Substitutions in a minibinder against a Fulvivirga globin

The target, from a globin domain-containing protein of Fulvivirga: MEQTMEIGKITLVQNSYGRCLSSGKLLETFYENFLSSSRDVADKFRNTDFEQQRKLLRHGINLMIMYAAGNIAGQTGLKRIKESHSRGRMNIEPRFYALWKAALIKAIAEHDRDFNVEIKAAWNEVLDKGIVLITEGY

The starting design, an 86-residue minibinder: SKEAREAFLGEEDYAELIGYLSKSVLNYAKIFIYDPDVIRAFRKFLKKNGIDTDGLTKKQIEELYAEFLDSLPDEIDDYLFSLFFQ

Here is the predicted structure of the unmutated complex.
Amino acid sequence: MEQTMEIGKITLVQNSYGRCLSSGKLLETFYENFLSSSRDVADKFRNTDFEQQRKLLRHGINLMIMYAAGNIAGQTGLKRIKESHSRGRMNIEPRFYALWKAALIKAIAEHDRDFNVEIKAAWNEVLDKGIVLITEGY
Amino acid sequence: SKEAREAFLGEEDYAELIGYLSKSVLNYAKIFIYDPDVIRAFRKFLKKNGIDTDGLTKKQIEELYAEFLDSLPDEIDDYLFSLFFQ
Repeated sequence: MEQTMEIGKITLVQNSYGRCLSSGKLLETFYENFLSSSRDVADKFRNTDFEQQRKLLRHGINLMIMYAAGNIAGQTGLKRIKESHSRGRMNIEPRFYALWKAALIKAIAEHDRDFNVEIKAAWNEVLDKGIVLITEGY
Repeated sequence: SKEAREAFLGEEDYAELIGYLSKSVLNYAKIFIYDPDVIRAFRKFLKKNGIDTDGLTKKQIEELYAEFLDSLPDEIDDYLFSLFFQ
């Protein structure tokens, strides 16, 4: 049986995410931060269609929030991401998720006008739960 | 929210989606999916399986969305199930 986050923490994240998306630049800022965090990351995105990639990220973040809330669709979707990222497929090494999370939290802090330590902690909990699921057994 | 509605309505695909989806499924899609390509695929799944979307509860929609995600062939993972890149 999976642990779900408190409803109040999920609500904080959902509201924060909505405020961040309203700026229209959250996902663009994320990729600027992520690509600048490591040459290895930047090299992997050399030929990327970022319009499509932003859609993938948006859906993935939604799946993480849903998973943290105990939603079966979130669990199902993150398991598909786990398979897509596995050693036999895209082979996303676990070390990249720390950079990914840091880049996203930084973008959230820049785009959430209400950002505070409580919202940051709630986001970290959501993202950590999803990353643990995705990287388990790598 | 206004941003979710604008993302949903600002794409040509919205007109194609309205013809099948009930209000409850549209509200779920606006809040939790956002991606119009995913919403369109979910609509196709619901229609193909003859699912009446009227009166579905949030939990029923979540279960159907889980079934939809589980039904997708592996070759589309790079298009729908990635946090990073292709």

The site is mostly helical. It includes a nonpolar patch at target M66, I72 and A73, the basic residues K55, R80 and R89, the histidines H59 and H85, and an aromatic cluster around F34, F45, F96 and Y97. All structures and outcomes here are computed, and none has been confirmed by experiment. Each candidate carries substitutions in the binder and is built from, and compared with, the best design so far.

Q: Does E63P/Y65R improve predicted recognition of the target?

A: No, it worsens greatly. In binder helix 5, E63 grazes target I72, while Y65 hydrogen-bonds to target H59 and rests against M66 and A73. The candidate cannot be placed reliably. Proline may disturb the helix and arginine may suit the nonpolar patch poorly, but their effects cannot be separated.

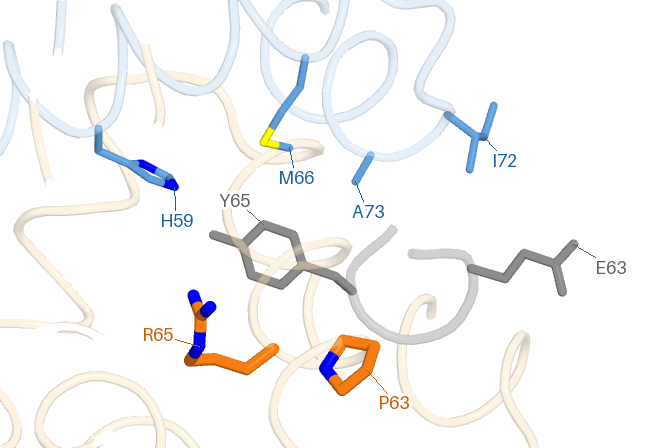
E63P/Y65R laid onto the earlier pose near target H59, M66, I72 and A73, with old side chains gray, new ones orange and target residues blue. These views use one predicted model apiece and draw its polar contacts as dashes; the text follows the consensus of the predictions, so the two can differ.

Q: Is D77F predicted to be beneficial, detrimental or neutral?

A: Beneficial. D77, in binder helix 6, forms salt bridges with target R80 and R89. Phenylalanine instead lies against target G77, R80 and I81, and binder D78 takes over the bridge to R89. The ring probably helps by burying nonpolar surface while its neighbor supplies the charge. D77F is carried forward.

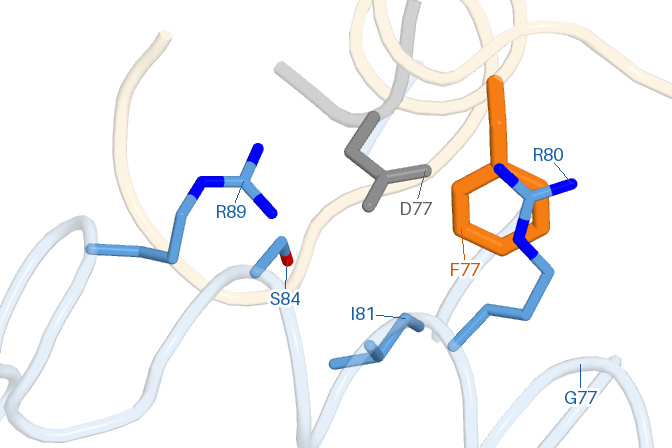
D77F beside target G77, R80, I81 and R89.

Q: Does F85P come out better, worse or tied in the prediction?

A: Far better. F85, in the binder's terminal loop, contacts target K44, F45, M90 and I92, whereas proline keeps only F45. Contacts alone do not explain the gain, though proline may hold the loop in a favorable shape. F85P is kept alongside D77F.

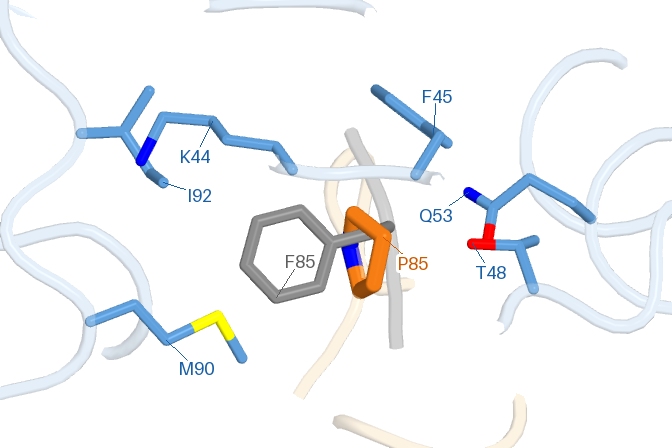
F85P near target K44, F45, M90 and I92.

Q: Does F84L help or hurt predicted binding?

A: It hurts. In the same loop, binder F84 meets target F34, F45, I92, F96 and Y97. Leucine loses F96 but reaches target H85 and W100, with a backbone hydrogen bond to H85. These shifts offer no clear reason for the decline, and F84 stays.

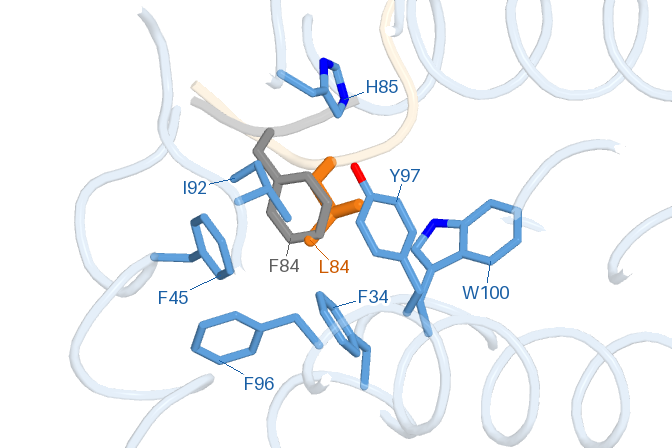
F84L among target F34, F45, H85, F96 and W100.

Q: Does A66L confer improved recognition in the model?

A: No, recognition is much worse. A66, in binder helix 5, sits against target I72 and A73. Leucine retains both and adds target T76, but binder E62 loses its packing against target N71. The extra bulk may shift a closely fitted helix.

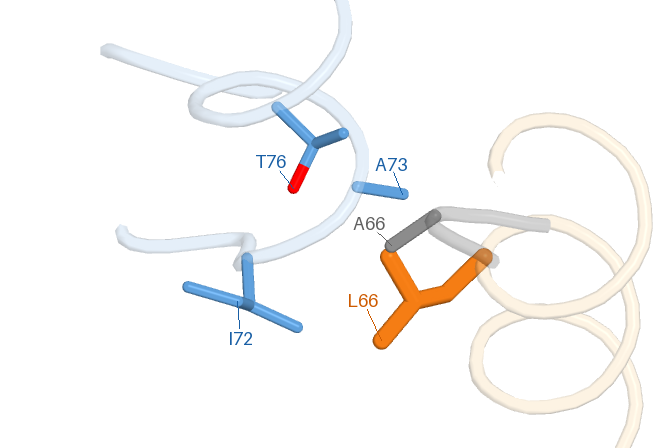
A66L facing target I72, A73 and T76.

Q: Which label fits the computed effect of L83F: beneficial, detrimental or neutral?

A: Neutral. Binder loop residue L83 touches target I81, and its backbone hydrogen-bonds to Q53 and H85. Phenylalanine loses the Q53 bond but extends to target L57, G60, M64, L78, W100 and I134. There seems to be room for a ring, yet filling it brings no net gain, so L83 stays.

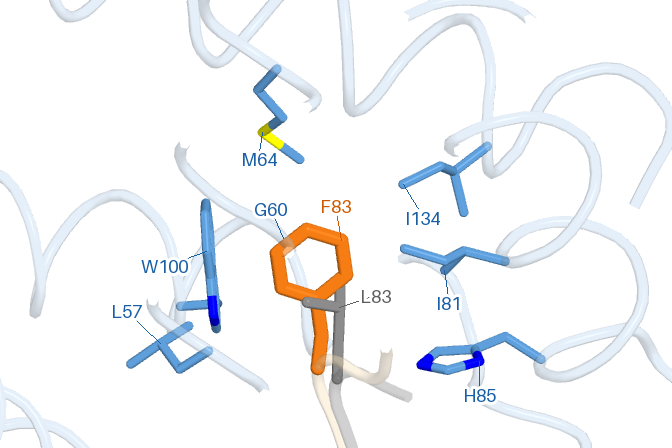
L83F among target L57, M64, I81, W100 and I134.

Q: How does the prediction tag F81H: better, worse or tie?

A: Far worse. F81, in binder helix 6, leans on target H59. Histidine keeps that contact and adds target L63 and I81. A plausible cost is burying a polar ring among nonpolar side chains.

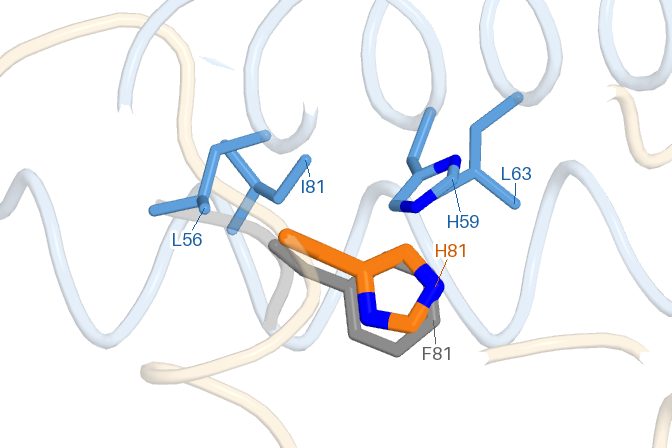
F81H near target L56, H59, L63 and I81.

Q: Is A66L/F81R expected to help or hurt?

A: It hurts badly. Binder A66 fits against target I72 and A73, and binder F81 against target H59, but no dependable arrangement emerges for their replacements. A66L is already very harmful alone, so the arginine's share is unknown.

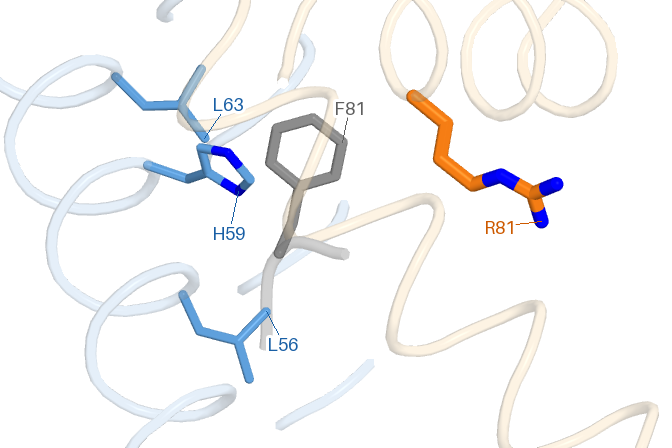
F81R laid onto the earlier pose near target L56, H59 and L63.

Q: Does E62D/F84A improve modelled recognition?

A: No, it is about the same. In binder helix 5, aspartate keeps glutamate's contact with target N71 and adds a hydrogen bond. Binder A84 gives up the aromatic cluster but retains target I92, and its backbone bonds to Q53 and H85. The new bonds may offset lost packing, although neither substitution is isolated. Neither is kept.

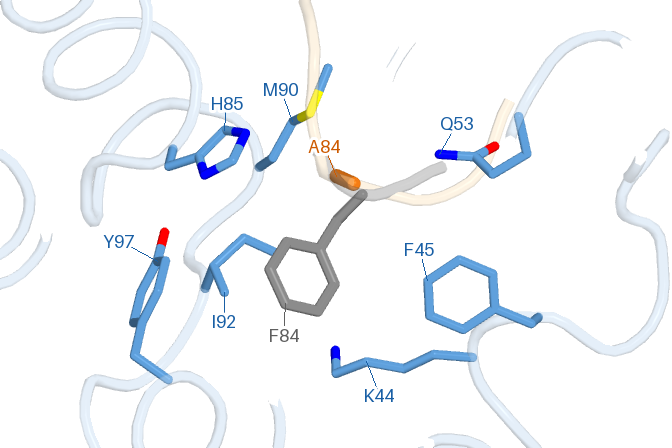
F84A near target F45, Q53, H85 and I92.

Q: Is the predicted effect of S82I beneficial, detrimental or neutral?

A: Strongly detrimental. Binder loop residue S82 only brushes target Q53, L56, H85 and M90, yet with isoleucine the binder's placement becomes uncertain. A bulky, branched side chain may be incompatible with the loop's shape.

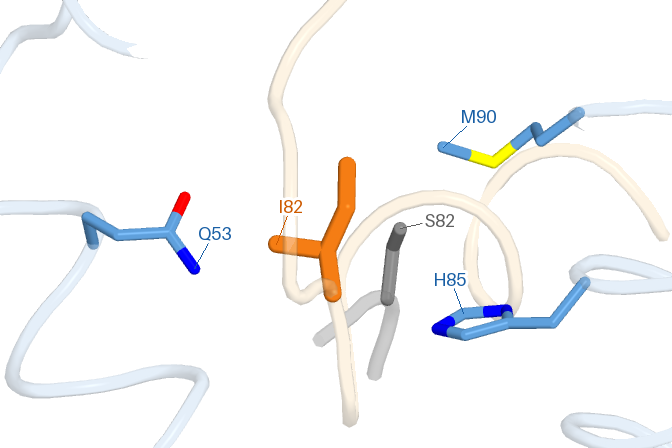
S82I near target Q53, H85 and M90.

Q: Is I33K modelled as better, worse or a tie?

A: Worse. I33, in binder helix 3, lightly touches target H59 and N62. Lysine finds no lasting partner, and binder F32 loses its backbone hydrogen bond to target N62. Isoleucine may help position this stretch of backbone.

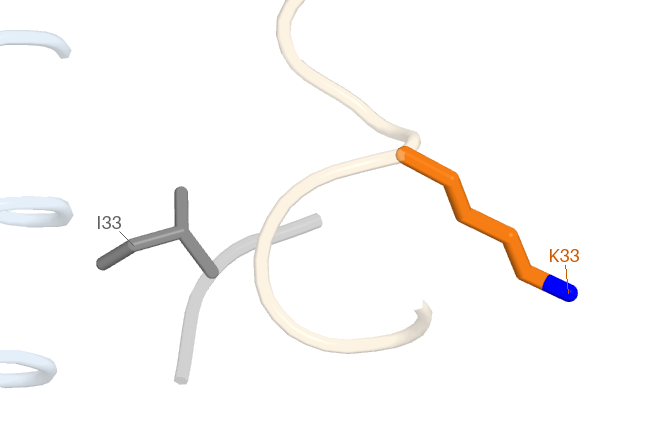
I33K, with the old binder laid onto the new pose and no target residue close enough to draw.

Q: Does I31E/A66W help or hurt in the prediction?

A: It hurts greatly. Position 31 in binder helix 3 makes no consistent target contact before or after. Tryptophan keeps alanine's contacts with target I72 and A73 and adds packing and a hydrogen bond with T76. Crowding would agree with the A66L result, but I31E may also contribute.

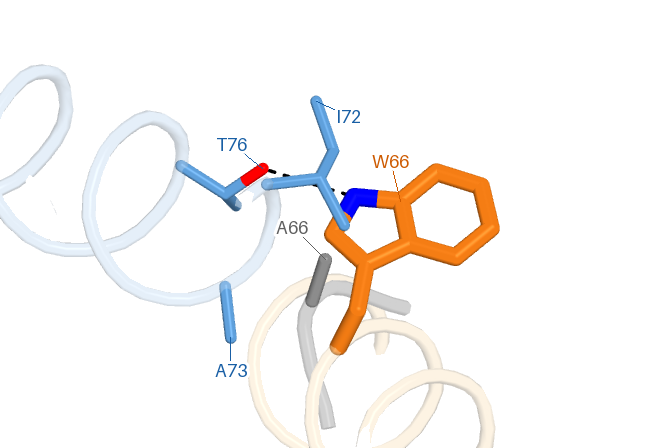
A66W facing target I72, A73 and T76.

Q: Does Y28W/Y34G confer improved predicted recognition?

A: Yes, recognition improves. In binder helix 3, Y28 skims target M66 and N71, whereas tryptophan settles against M66. In the following loop, glycine gives up most of tyrosine's contact with target R58. A broader ring against methionine, a freer loop, or both could be responsible. Both substitutions are carried forward.

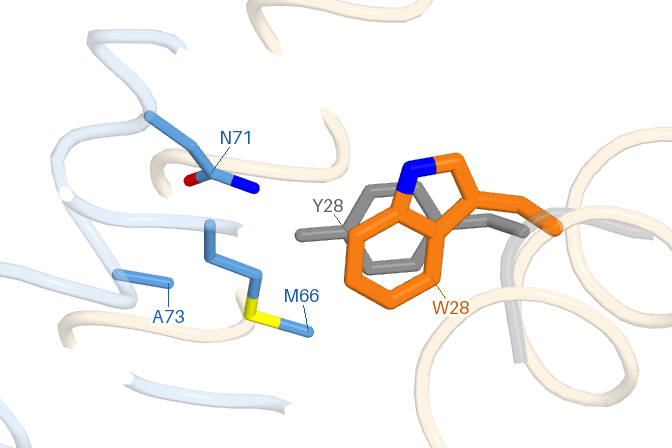
Y28W beside target M66, N71 and A73.

Q: Does the model label F81D beneficial, detrimental or neutral?

A: Severely detrimental. Binder F81 now rests against target H59 and L63. Aspartate hydrogen-bonds to target H59 and the G60 backbone and touches I81, but leaves L63, while binder D35 loses its hold on H59. As with histidine, polarity seems costly here despite new contacts.

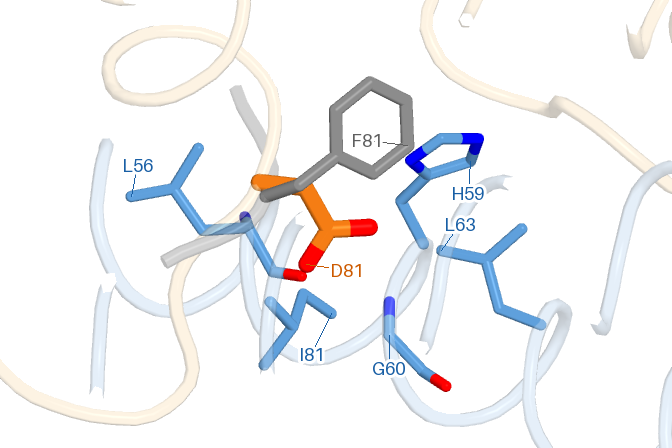
F81D near target H59, G60, L63 and I81.

Q: Is P85Y predicted to be better, worse or tied?

A: Worse. Binder P85 sits against target F45, while tyrosine makes only glancing contact with target K44, F45, T48, Q53 and M90. Both aromatic residues tried here trail proline, which suggests that loop shape matters more than side-chain size.

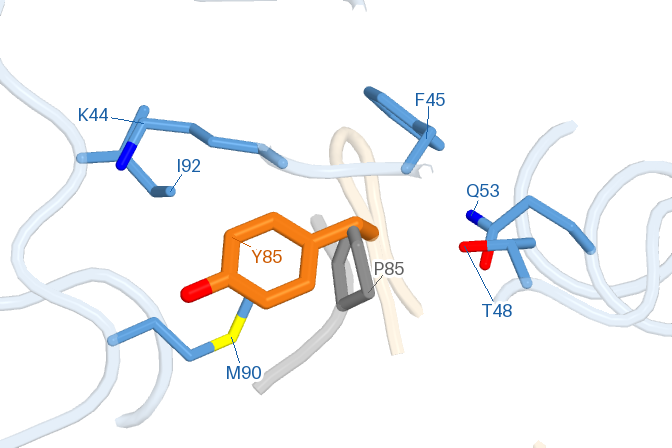
P85Y near target K44, F45, T48, Q53 and M90.

Q: Does L83E/F84I help or hurt computed binding?

A: It hurts a great deal. Binder E83 keeps the backbone bond to target Q53 but loses the H85 bond and the I81 contact. Binder I84 retains target F45 and I92 but loses F34, F96 and Y97. Charge in nonpolar surroundings and reduced packing may both matter.

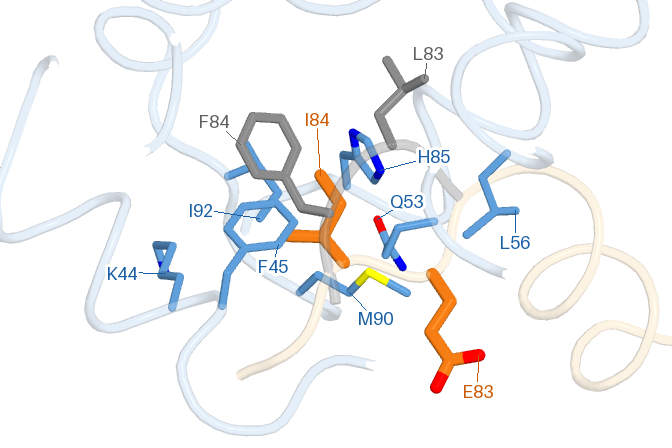
L83E/F84I near target F45, Q53, H85 and I92.

Q: Is E63K expected to improve recognition?

A: No, recognition is essentially unaffected. In binder helix 5, glutamate and lysine alike only graze target I72, so charge probably matters little at this edge. E63 stays.

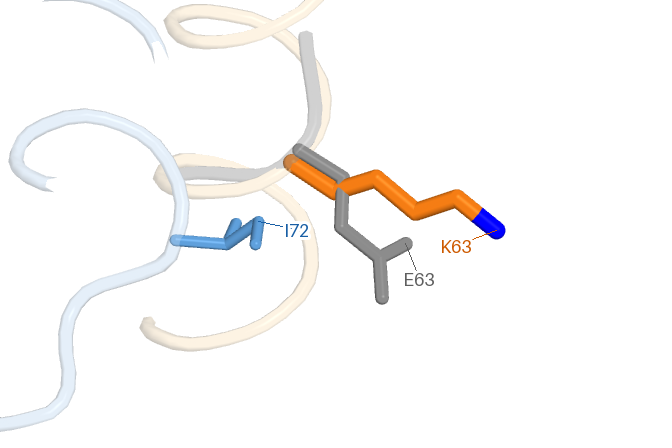
E63K beside target I72.

The best design overall carries Y28W/Y34G/D77F/F85P. It is predicted to be far better than the start, and its interface is modelled with confidence.

Its sequence: SKEAREAFLGEEDYAELIGYLSKSVLNWAKIFIGDPDVIRAFRKFLKKNGIDTDGLTKKQIEELYAEFLDSLPDEIFDYLFSLFPQ

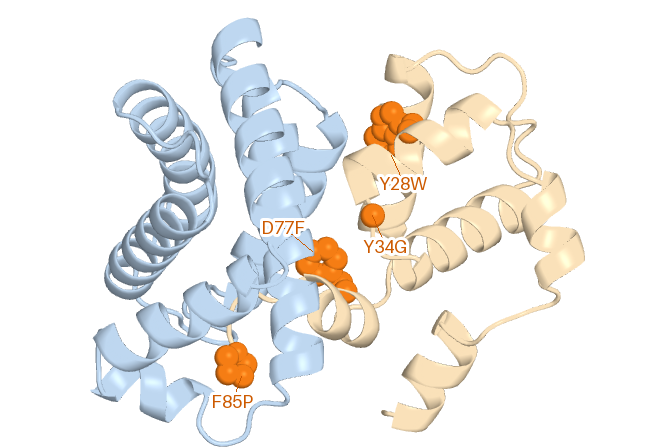
The whole final complex, with the target pale blue, the binder pale orange and side chains that differ from the start as orange spheres.

Against this target, the predictions favor nonpolar packing from binder helix 6 and the loop after it. That means phenylalanine at binder 77 against target G77, R80 and I81, phenylalanine at binder 81 against target H59 and L63, and leucine or phenylalanine at binder 83. Binder F84 suits the aromatic cluster better than leucine does, although alanine ties when paired with E62D. The loop does best with a small serine at 82 and proline at 85. Nearby, binder D37, D74 and D78 pair with target K55, R80 and R89, respectively.

At the target's M66, I72 and A73 patch, the favored binder has a small A66 and aromatic Y65 and W28, the last tested only together with G34. The predictions argue against bulk at binder 66 or 82, polar or charged residues at 81, lysine at 33 and aromatic rings at 85. They also disfavor the pairs E63P/Y65R and L83E/F84I.